# A nanobody against the helical face of a DUF2007 domain

An isoleucine on one helix of the target, a DUF2007 domain-containing protein from Gammaproteobacteria, lay cradled by aromatic and aliphatic side chains of the starting nanobody. The structures described here were computed rather than measured, and every statement about binding is a prediction drawn from a modeled interface.

Target sequence: MKPVYHPQNTIEAHLIRGMLAQQGIECVIQGEYLQGGLGELPMAGTLAVLVSENTFDSAREIIASYEQSLLA

Starting nanobody: QVQLQESGGGLVQAGGSLRLSCAASERLSGIVFDGWFRQGPGKEREFAAAIMGRNGIAYYADSVKGRFTISRDNDKNTVYLQMNSLKPDDTAVYYCAAMVRRPDEDSGTLKLDVYWGQGTQVTVSS

Predicted complex (target, then binder):
Amino acid sequence: MKPVYHPQNTIEAHLIRGMLAQQGIECVIQGEYLQGGLGELPMAGTLAVLVSENTFDSAREIIASYEQSLLA
Amino acid sequence: QVQLQESGGGLVQAGGSLRLSCAASERLSGIVFDGWFRQGPGKEREFAAAIMGRNGIAYYADSVKGRFTISRDNDKNTVYLQMNSLKPDDTAVYYCAAMVRRPDEDSGTLKLDVYWGQGTQVTVSS
């Protein structure tokens, strides 16, 4: 498993998961349980989206498109 | 501040349909996406659906794909979740959320602010 993105919050993390899942890419959100669960506490700087090594390049392509949409 | 308010929850029999609405108290600019999350009894809050603010592309969790449809009416500042073919496993509190971008000139990065609704109960009986 390799980190492919570091979300700013759990909402962004789950959006990324949904985007990847729609393309058949499974992922793990690391760090969302450090302070008592999803959505109850801020997850400052510890969130990561992890994918398998064989899906990393495909996942990065999807995420790069998303990142460009943030900059517009 | 901006407030999100869900409506349309309730009790429905399995196989039935509900339409949830999420109204914002004021227009939000810079929306990255609007989304729906849900929390079932004894479970953690999980992603259900999202619609991107810029291109309108929708994303769904596998558990709801094909049964739920998210949409947005920009004129009414409202996001909808059409839920069809409901199952008892869909029983949850449904929360809407909006994520908006905010440029942070101090750090040179783009900050993402999140607004949550208070939740609406959906109960699907067999």
């Amino acid at each position: 498993m390799k980190p492919v993105y570091h979300p700013q919050n759990t909402i962004e993390a789950h959006l990324i998961r949904g985007m990847l899942a729609q393309q058949g890419i499974e992922c793990v959100i690391q760090g969302e349980y450090l302070q008592g669960g999803l959505g109850e506490l801020p997850m400052a700087g510890t969130l990561a989206v992890l994918v398998s090594e064989n899906t990393f390049d495909s996942a990065r392509e999807i995420i790069a498109s998303y990142e460009q949409s943030l900059l517009a | 501040q901006v407030q999100l308010q869900e409506s349309g929850g309730g009790l429905v029999q399995a196989g039935g349909s509900l339409r949830l609405s999420c109204a914002a108290s004021e227009r939000l600019s810079g929306i990255v996406f609007d989304g729906w999350f849900r929390q079932g009894p004894g479970k953690e809050r999980e992603f259900a659906a999202a619609i991107m603010g810029r291109n309108g592309i929708a994303y769904y969790a596998d558990s709801v794909k094909g049964r739920f449809t998210i949409s947005r009416d920009n004129d009414k500042n409202t996001v909808y979740l059409q839920m069809n073919s409901l199952k008892p496993d869909d029983t949850a509190v449904y929360y809407c959320a909006a994520m908006v971008r905010r440029p942070d000139e101090d750090s040179g990065t783009l900050k993402l602010d999140v607004y949550w609704g208070q939740g609406t109960q959906v109960t699907v009986s067999s």

Numbering runs sequentially along each chain, without an antibody scheme. That isoleucine, Ile11, shared a helical stretch with the target's Glu12, Leu15, Gly18, Met19 and Gln22. A loop supplied Gln8 and Asn9, and a helix near the C-terminus supplied Tyr66, Ser69 and Leu70. Each step applied several mutations to the current lead, initially the starting nanobody. Mutated residues always belong to the binder, and the partners they touched belong to the target.

## The loops across the helical face

Step 1 changed CDR1 valine 32 to leucine and, in CDR3, arginine 101 to tryptophan, lysine 111 to glutamine and valine 114 to leucine. Val32 had rested on Tyr66 and Leu70, and Val114 on Ile11, while Arg101 grazed Ser69 and Leu70 and Lys111 grazed Gln8. Computationally, the variant bound far less well than the current lead. No reliable pose emerged, perhaps because the added bulk crowded the interface.

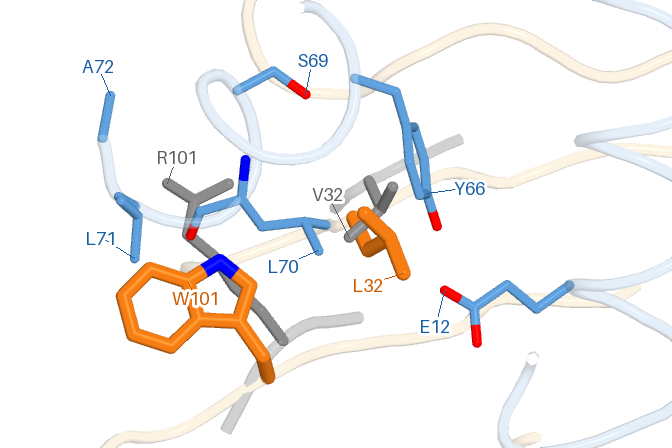
Valine 32 to leucine and arginine 101 to tryptophan near Tyr66 and Leu70, with old side chains gray, new ones orange and target residues blue. Only one of the repeated predictions is pictured each time, with dashes for its possible hydrogen bonds; only those that persist from model to model count as bonds in the text.

Step 2 changed phenylalanine 33 to glutamate, arginine 54 to leucine, tyrosine 59 to lysine and leucine 112 to tyrosine. Phe33 had covered Ile11 and Leu15, Arg54 met Ser69 and Ala72, and Tyr59 met Met19 and Gln22. Leu112 lay against Gln8 and Glu12, its backbone hydrogen-bonded to Gln8. Predicted engagement fell sharply, leaving no trustworthy pose. Placing charges against nonpolar surface was one plausible cost.

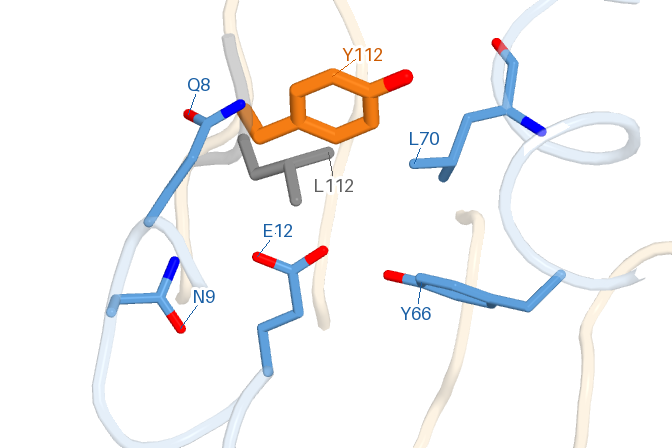
Leucine 112 to tyrosine near Gln8 and Glu12, with the variant laid onto the earlier pose.

Step 3 changed tyrosine 59 to isoleucine, at CDR2's contact with Met19 and Gln22, plus proline 103 to arginine, glutamate 105 to glycine and lysine 111 to valine. Of these CDR3 residues, only Lys111 had brushed the target. The mutations tightened predicted binding, and the variant became the current lead. Ile59 added contacts with Leu15 and Gly18, and Arg101 gained a hydrogen bond to Leu70's backbone, although Phe47 left Gly18 and Met52 left Met19. Glycine leaves a shallow hollow on a helix, which isoleucine may have suited, but no mutation was tested alone.

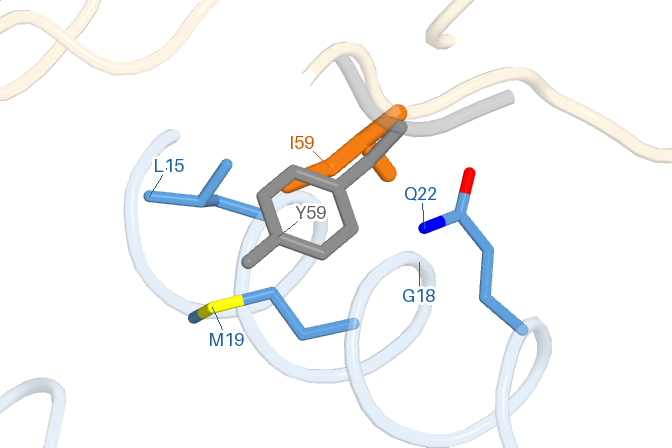
Tyrosine 59 to isoleucine beside Leu15, Gly18, Met19 and Gln22.

Step 4 changed alanine 58 to valine and methionine 99 to phenylalanine. Ala58's backbone had hydrogen-bonded to Gln22, and Met99 had leaned on Glu12. The modeled variant compared very unfavorably with the current lead and found no dependable pose. A rigid ring may have fitted poorly where flexible methionine had been.

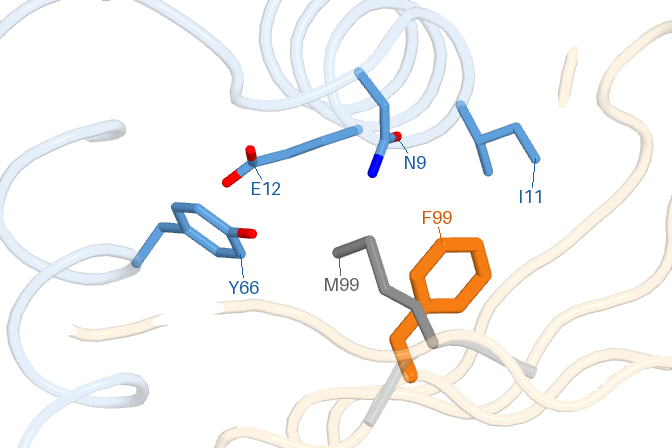
Methionine 99 to phenylalanine near Ile11 and Glu12.

## Around the target's Leu70

Step 5 changed valine 32 to threonine, alanine 58 to lysine, arginine 101 to serine and valine 114 to alanine. The old residues had touched, respectively, Tyr66 and Leu70, Gln22, Leu70, and Ile11. Predicted engagement was comparable, and the current lead stayed. Thr32 kept only Leu70, and positions 58 and 101 lost their hydrogen bonds. However, Ala114 reached Asn9 and Ile11, Ala97 and Met99 met Ile11, and Leu112 met Leu70, gains that may have offset the losses.

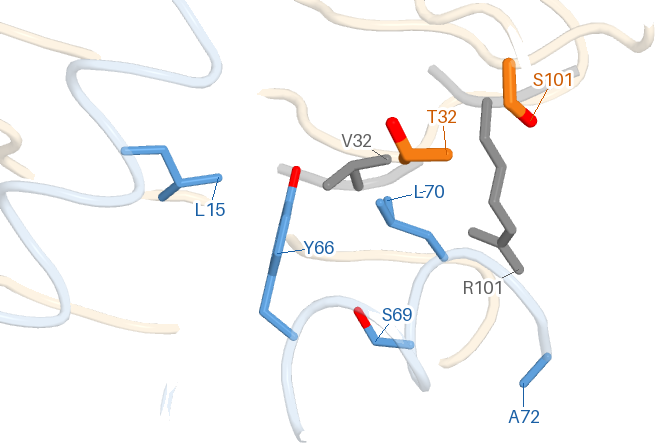
Valine 32 to threonine and arginine 101 to serine near Tyr66 and Leu70.

Step 6 changed arginine 101 to glutamate and leucine 110 to glycine. Both had lain against Leu70, with Arg101 bonded to its backbone and Leu110's backbone bonded to Gln8. The pair loosened predicted binding and was dropped. Glu101 touched Leu70 and Leu71 and bonded to the latter's backbone. Gly110 kept the Gln8 bond but lost Leu70, so missing nonpolar contact or a floppier loop may have been responsible.

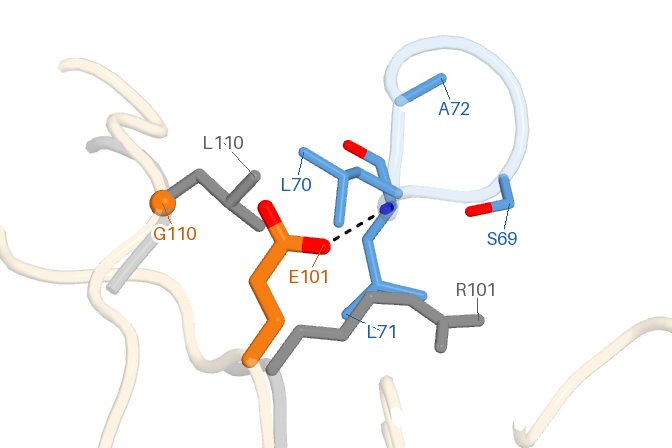
Arginine 101 to glutamate and leucine 110 to glycine near Leu70 and Leu71.

## The patch from Ile11 to Gln22

Step 7 changed phenylalanine 33 to arginine, alanine 50 to serine, arginine 54 to serine and isoleucine 59 to valine. Phe33 had covered Ile11 and Leu15, Ala50 skimmed Leu15, Arg54 met Ser69, and Ile59 spanned Leu15 to Gln22. Computed binding was much poorer, with no credible pose. Arginine was probably ill suited to covering aliphatic side chains.

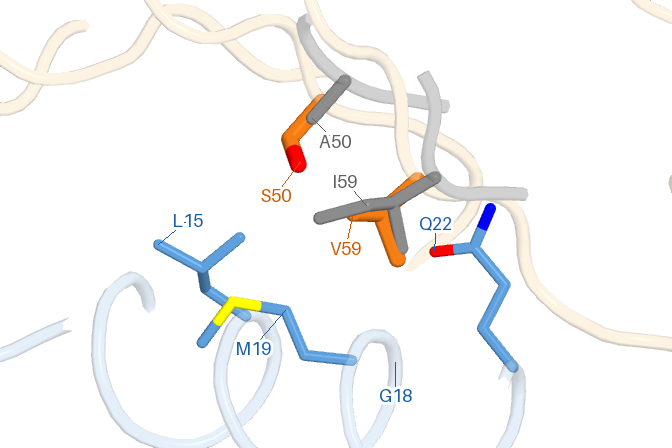
Isoleucine 59 to valine and alanine 50 to serine near Leu15, Gly18 and Met19.

Step 8 changed methionine 52 to leucine and valine 114 to arginine. Met52 had bridged Leu15 and Tyr66, while Val114 sat on Ile11. Modeled engagement was reduced, so the current lead stood. Leu52 retained only Leu15, and Arg114 touched Asn9 and Ile11. Leucine may have lacked methionine's reach, and arginine brought charge beside a nonpolar residue.

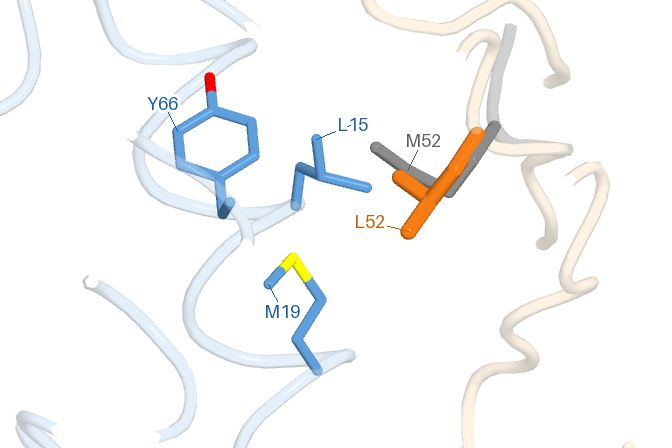
Methionine 52 to leucine near Leu15, Met19 and Tyr66.

Step 9 changed isoleucine 59 to proline, over the stretch from Leu15 to Gln22, and valine 114 to isoleucine, against Ile11. These mutations weakened predicted binding and were discarded. Ile114 added Asn9, but Pro59 kept only Gly18 and Met19. Proline's short ring and constrained backbone likely covered the helix less well.

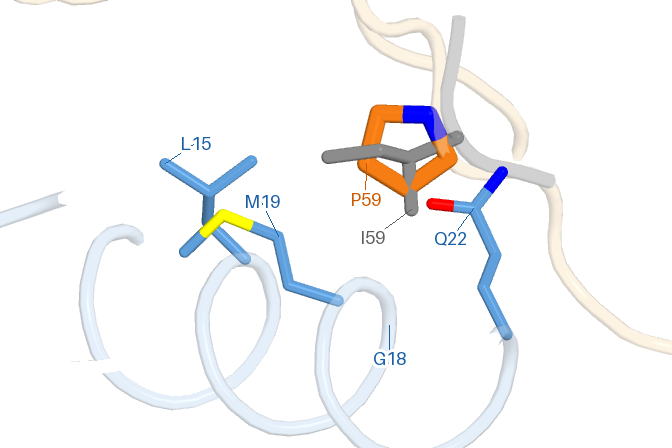
Isoleucine 59 to proline beside Leu15, Gly18, Met19 and Gln22.

Step 10 changed phenylalanine 33 to tyrosine, arginine 54 to asparagine, methionine 99 to histidine and arginine 101 to isoleucine. Their partners had been, respectively, Ile11 and Leu15, Ser69, Glu12, and Leu70. Computationally, the variant fell far behind the current lead. Without a reliable pose the cause was unclear, though both Tyr33 and His99 put polar ring atoms near the nonpolar patch.

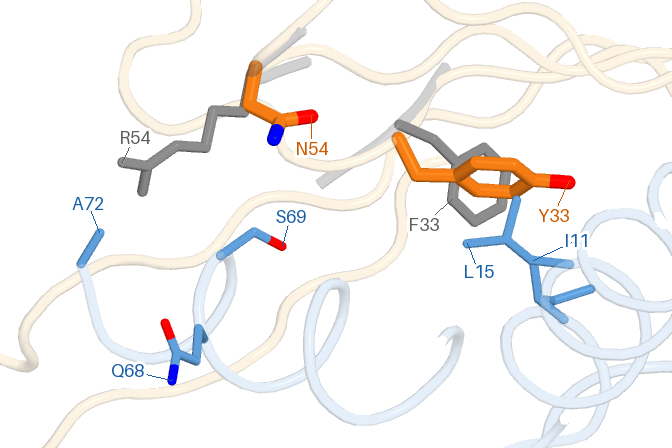
Phenylalanine 33 to tyrosine and arginine 54 to asparagine near Ile11, Leu15 and Ser69, with the variant laid onto the earlier pose.

Step 11 changed isoleucine 57 to serine and methionine 99 to valine. Ile57 had only grazed Gln22, while Met99 rested on Glu12. Predicted engagement improved, making this the current lead. Ser57 had no steady contact and Val99 merely brushed Ile11, so the contacts did not explain the gain. A smaller residue at 99 may have eased crowding, consistent with the results for rings there.

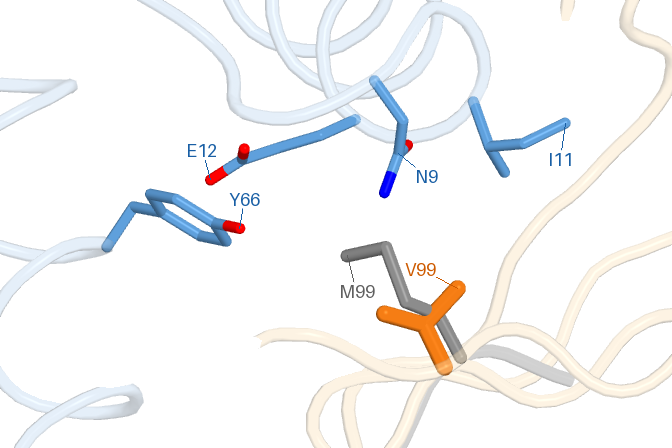
Methionine 99 to valine near Ile11 and Glu12.

## The Gln8 loop and the neighboring helices

Step 12 changed phenylalanine 33 to tryptophan, arginine 54 to tyrosine, isoleucine 59 to proline and leucine 112 to tryptophan. Phe33 and Ile59 had covered the patch from Ile11 to Gln22, Arg54 met Ser69, and Leu112 touched Gln8, Glu12 and Leu70. The mutations greatly loosened predicted binding, and no convincing pose remained. The tryptophans may have overfilled their sites, and proline had already featured in a setback.

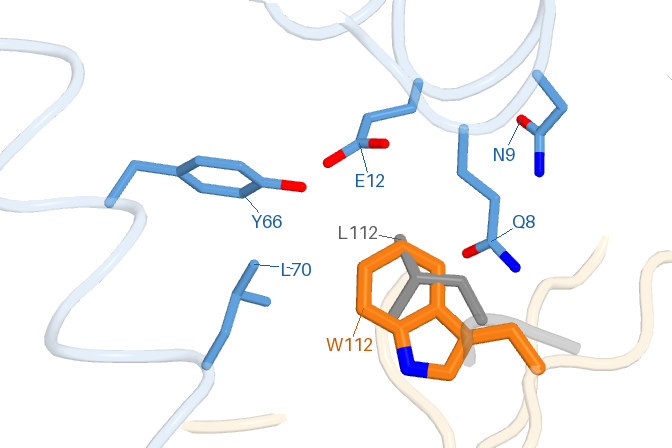
Leucine 112 to tryptophan near Gln8, Glu12 and Leu70.

Step 13 changed arginine 54 to threonine, alanine 58 to serine, isoleucine 59 to tryptophan and valine 114 to tyrosine. Arg54 had met Ser69, Ala58 now only skimmed Gln22, Ile59 spanned Leu15 to Gln22, and Val114 touched Ile11. The variant was computed to bind far less well. Its pose shifted, with Trp59 missing Met19, Tyr114 extending to Asn9 and Glu12, and Thr54 out of contact. Val32 and Met52 lost Tyr66, and framework Tyr60 lost its backbone hydrogen bond to Gln22. The large rings may have levered the binder aside.

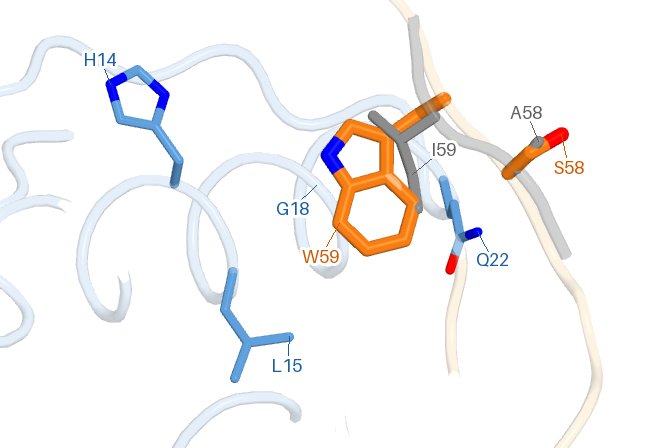
Isoleucine 59 to tryptophan and alanine 58 to serine near Leu15, Gly18 and Gln22, with the old binder laid onto the new pose.

Step 14 changed methionine 52 to phenylalanine, arginine 103 to valine, valine 111 to phenylalanine and valine 114 to phenylalanine. Met52 had joined Leu15 and Tyr66, Arg103 had no steady partner, Val111 grazed Gln8, and Val114 met Ile11. Predicted engagement dropped steeply, without a dependable pose. Aromatic bulk was again a plausible cause.

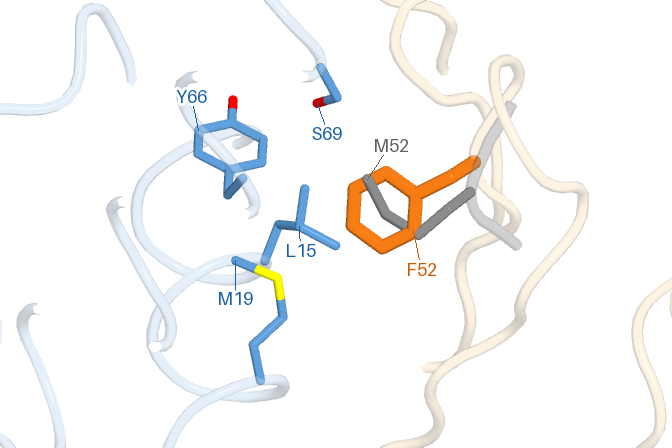
Methionine 52 to phenylalanine near Leu15, Met19 and Tyr66.

Step 15 changed arginine 54 to serine, against Ser69, and leucine 112 to isoleucine, against Gln8, Glu12 and Leu70. The pair greatly weakened modeled binding. Ser54 still touched Ser69, but Ile112 retained only side-chain contact with Gln8, and the backbone hydrogen bonds from both 110 and 112 to Gln8 disappeared. Isoleucine branches closer to the backbone than leucine and may have distorted this stretch of CDR3.

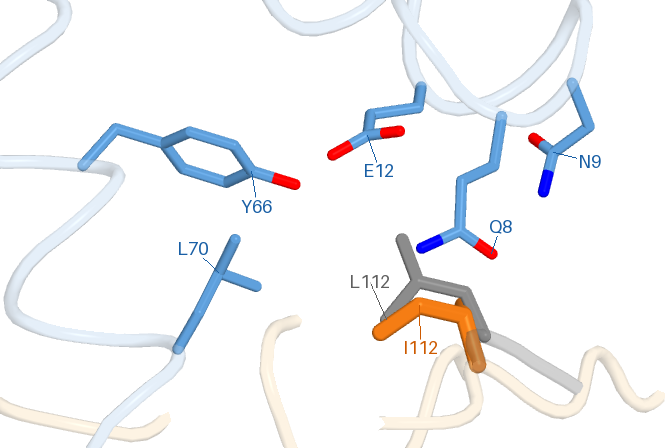
Leucine 112 to isoleucine near Gln8, Glu12 and Leu70.

Step 16 changed leucine 110 to histidine and valine 114 to tryptophan. Leu110 had linked Gln8 and Leu70, and Val114 had touched Ile11. Computationally, the variant bound much less well and had no reliable pose. Histidine was probably a poorer partner for Leu70, and tryptophan may have been too large beside Ile11.

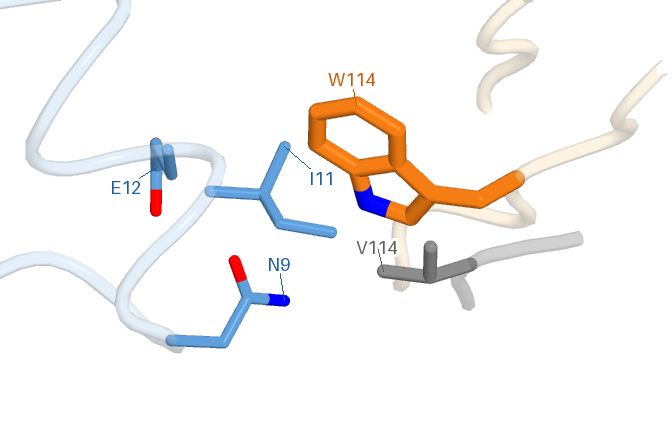
Valine 114 to tryptophan near Asn9, Ile11 and Glu12.

## Leu15 and the CDR2 rim

Step 17 changed phenylalanine 33 to tryptophan, alanine 50 to asparagine, alanine 58 to leucine and leucine 110 to isoleucine. Phe33 had covered Ile11 and Leu15, the alanines skimmed Leu15 and Gln22 respectively, and Leu110 met Gln8 and Leu70. Predicted engagement was greatly reduced, with no trustworthy pose. Larger residues at 33 and 50 may have competed for room around Leu15.

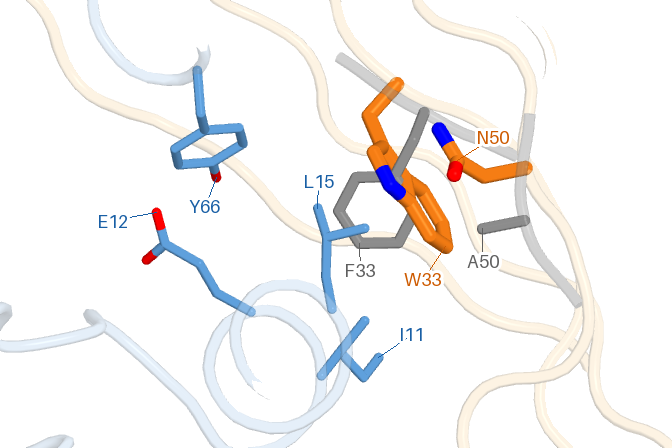
Phenylalanine 33 to tryptophan and alanine 50 to asparagine near Ile11 and Leu15.

Step 18 changed glycine 53 to alanine, serine 57 to asparagine and alanine 58 to threonine in CDR2, and serine 107 to threonine in CDR3. Only Ala58 had touched the target, lightly, at Gln22. The mutations tightened predicted binding and were carried forward. Thr58 still just grazed Gln22 and the others made no steady contact, but Met52 regained Met19. The benefit may have come indirectly, through the shape of CDR2.

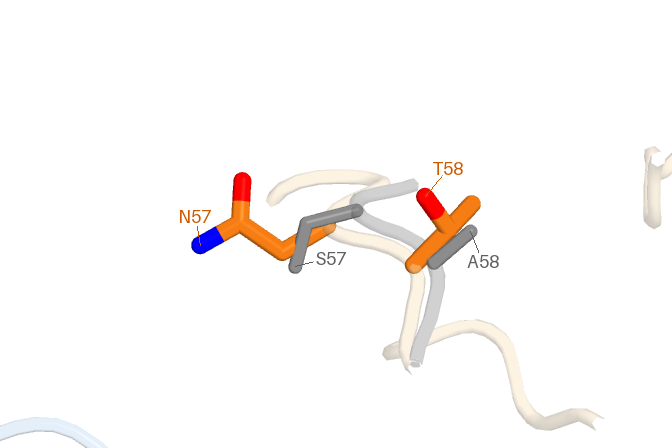
Alanine 58 to threonine and serine 57 to asparagine, with no target residue close enough to draw.

## The assembled interface

The best design combined the mutations of steps 3, 11 and 18. It was predicted to bind far better than the starting nanobody, with moderate confidence in its modeled interface.

Final nanobody: QVQLQESGGGLVQAGGSLRLSCAASERLSGIVFDGWFRQGPGKEREFAAAIMARNGNTIYADSVKGRFTISRDNDKNTVYLQMNSLKPDDTAVYYCAAVVRRRDGDTGTLVLDVYWGQGTQVTVSS

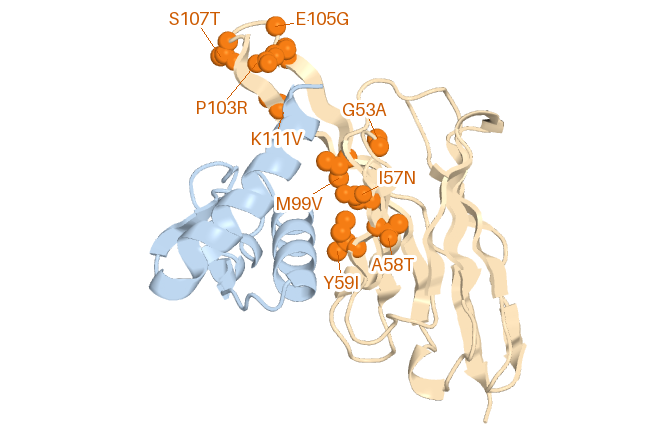
The final complex, with the target pale blue, the binder pale orange and side chains that differ from the start as orange spheres.

The predictions favored close nonpolar coverage of this target. The binder's Phe33, with framework Phe37 and Trp116, covered Ile11. Ile59 spanned Leu15, Gly18, Met19 and Gln22, while flexible Met52 joined Met19 to Tyr66. Val32, Leu110 and Leu112 gathered around Leu70. At the edges, the target's Gln8 bonded to the backbones of Leu110 and Leu112, and its Gln22 to the backbone of Tyr60. The binder's Arg54 lay along Gln68 and Ser69, and Arg101 bonded to the backbones of Leu70 and Ala72, although a variant lacking Arg101 held level.

Because mutations always came in groups, the lessons for single positions are inferences. The predictions favored keeping Phe33, Met52, Arg54 and both CDR3 leucines, with isoleucine at 59, small side chains at 99 and 114, and modest adjustments along the CDR2 rim. They disfavored charge over the nonpolar patch, proline or tryptophan at 59, new aromatic rings at 52, 99, 112 or 114, and changes that disturbed the backbone hydrogen bonds to Gln8.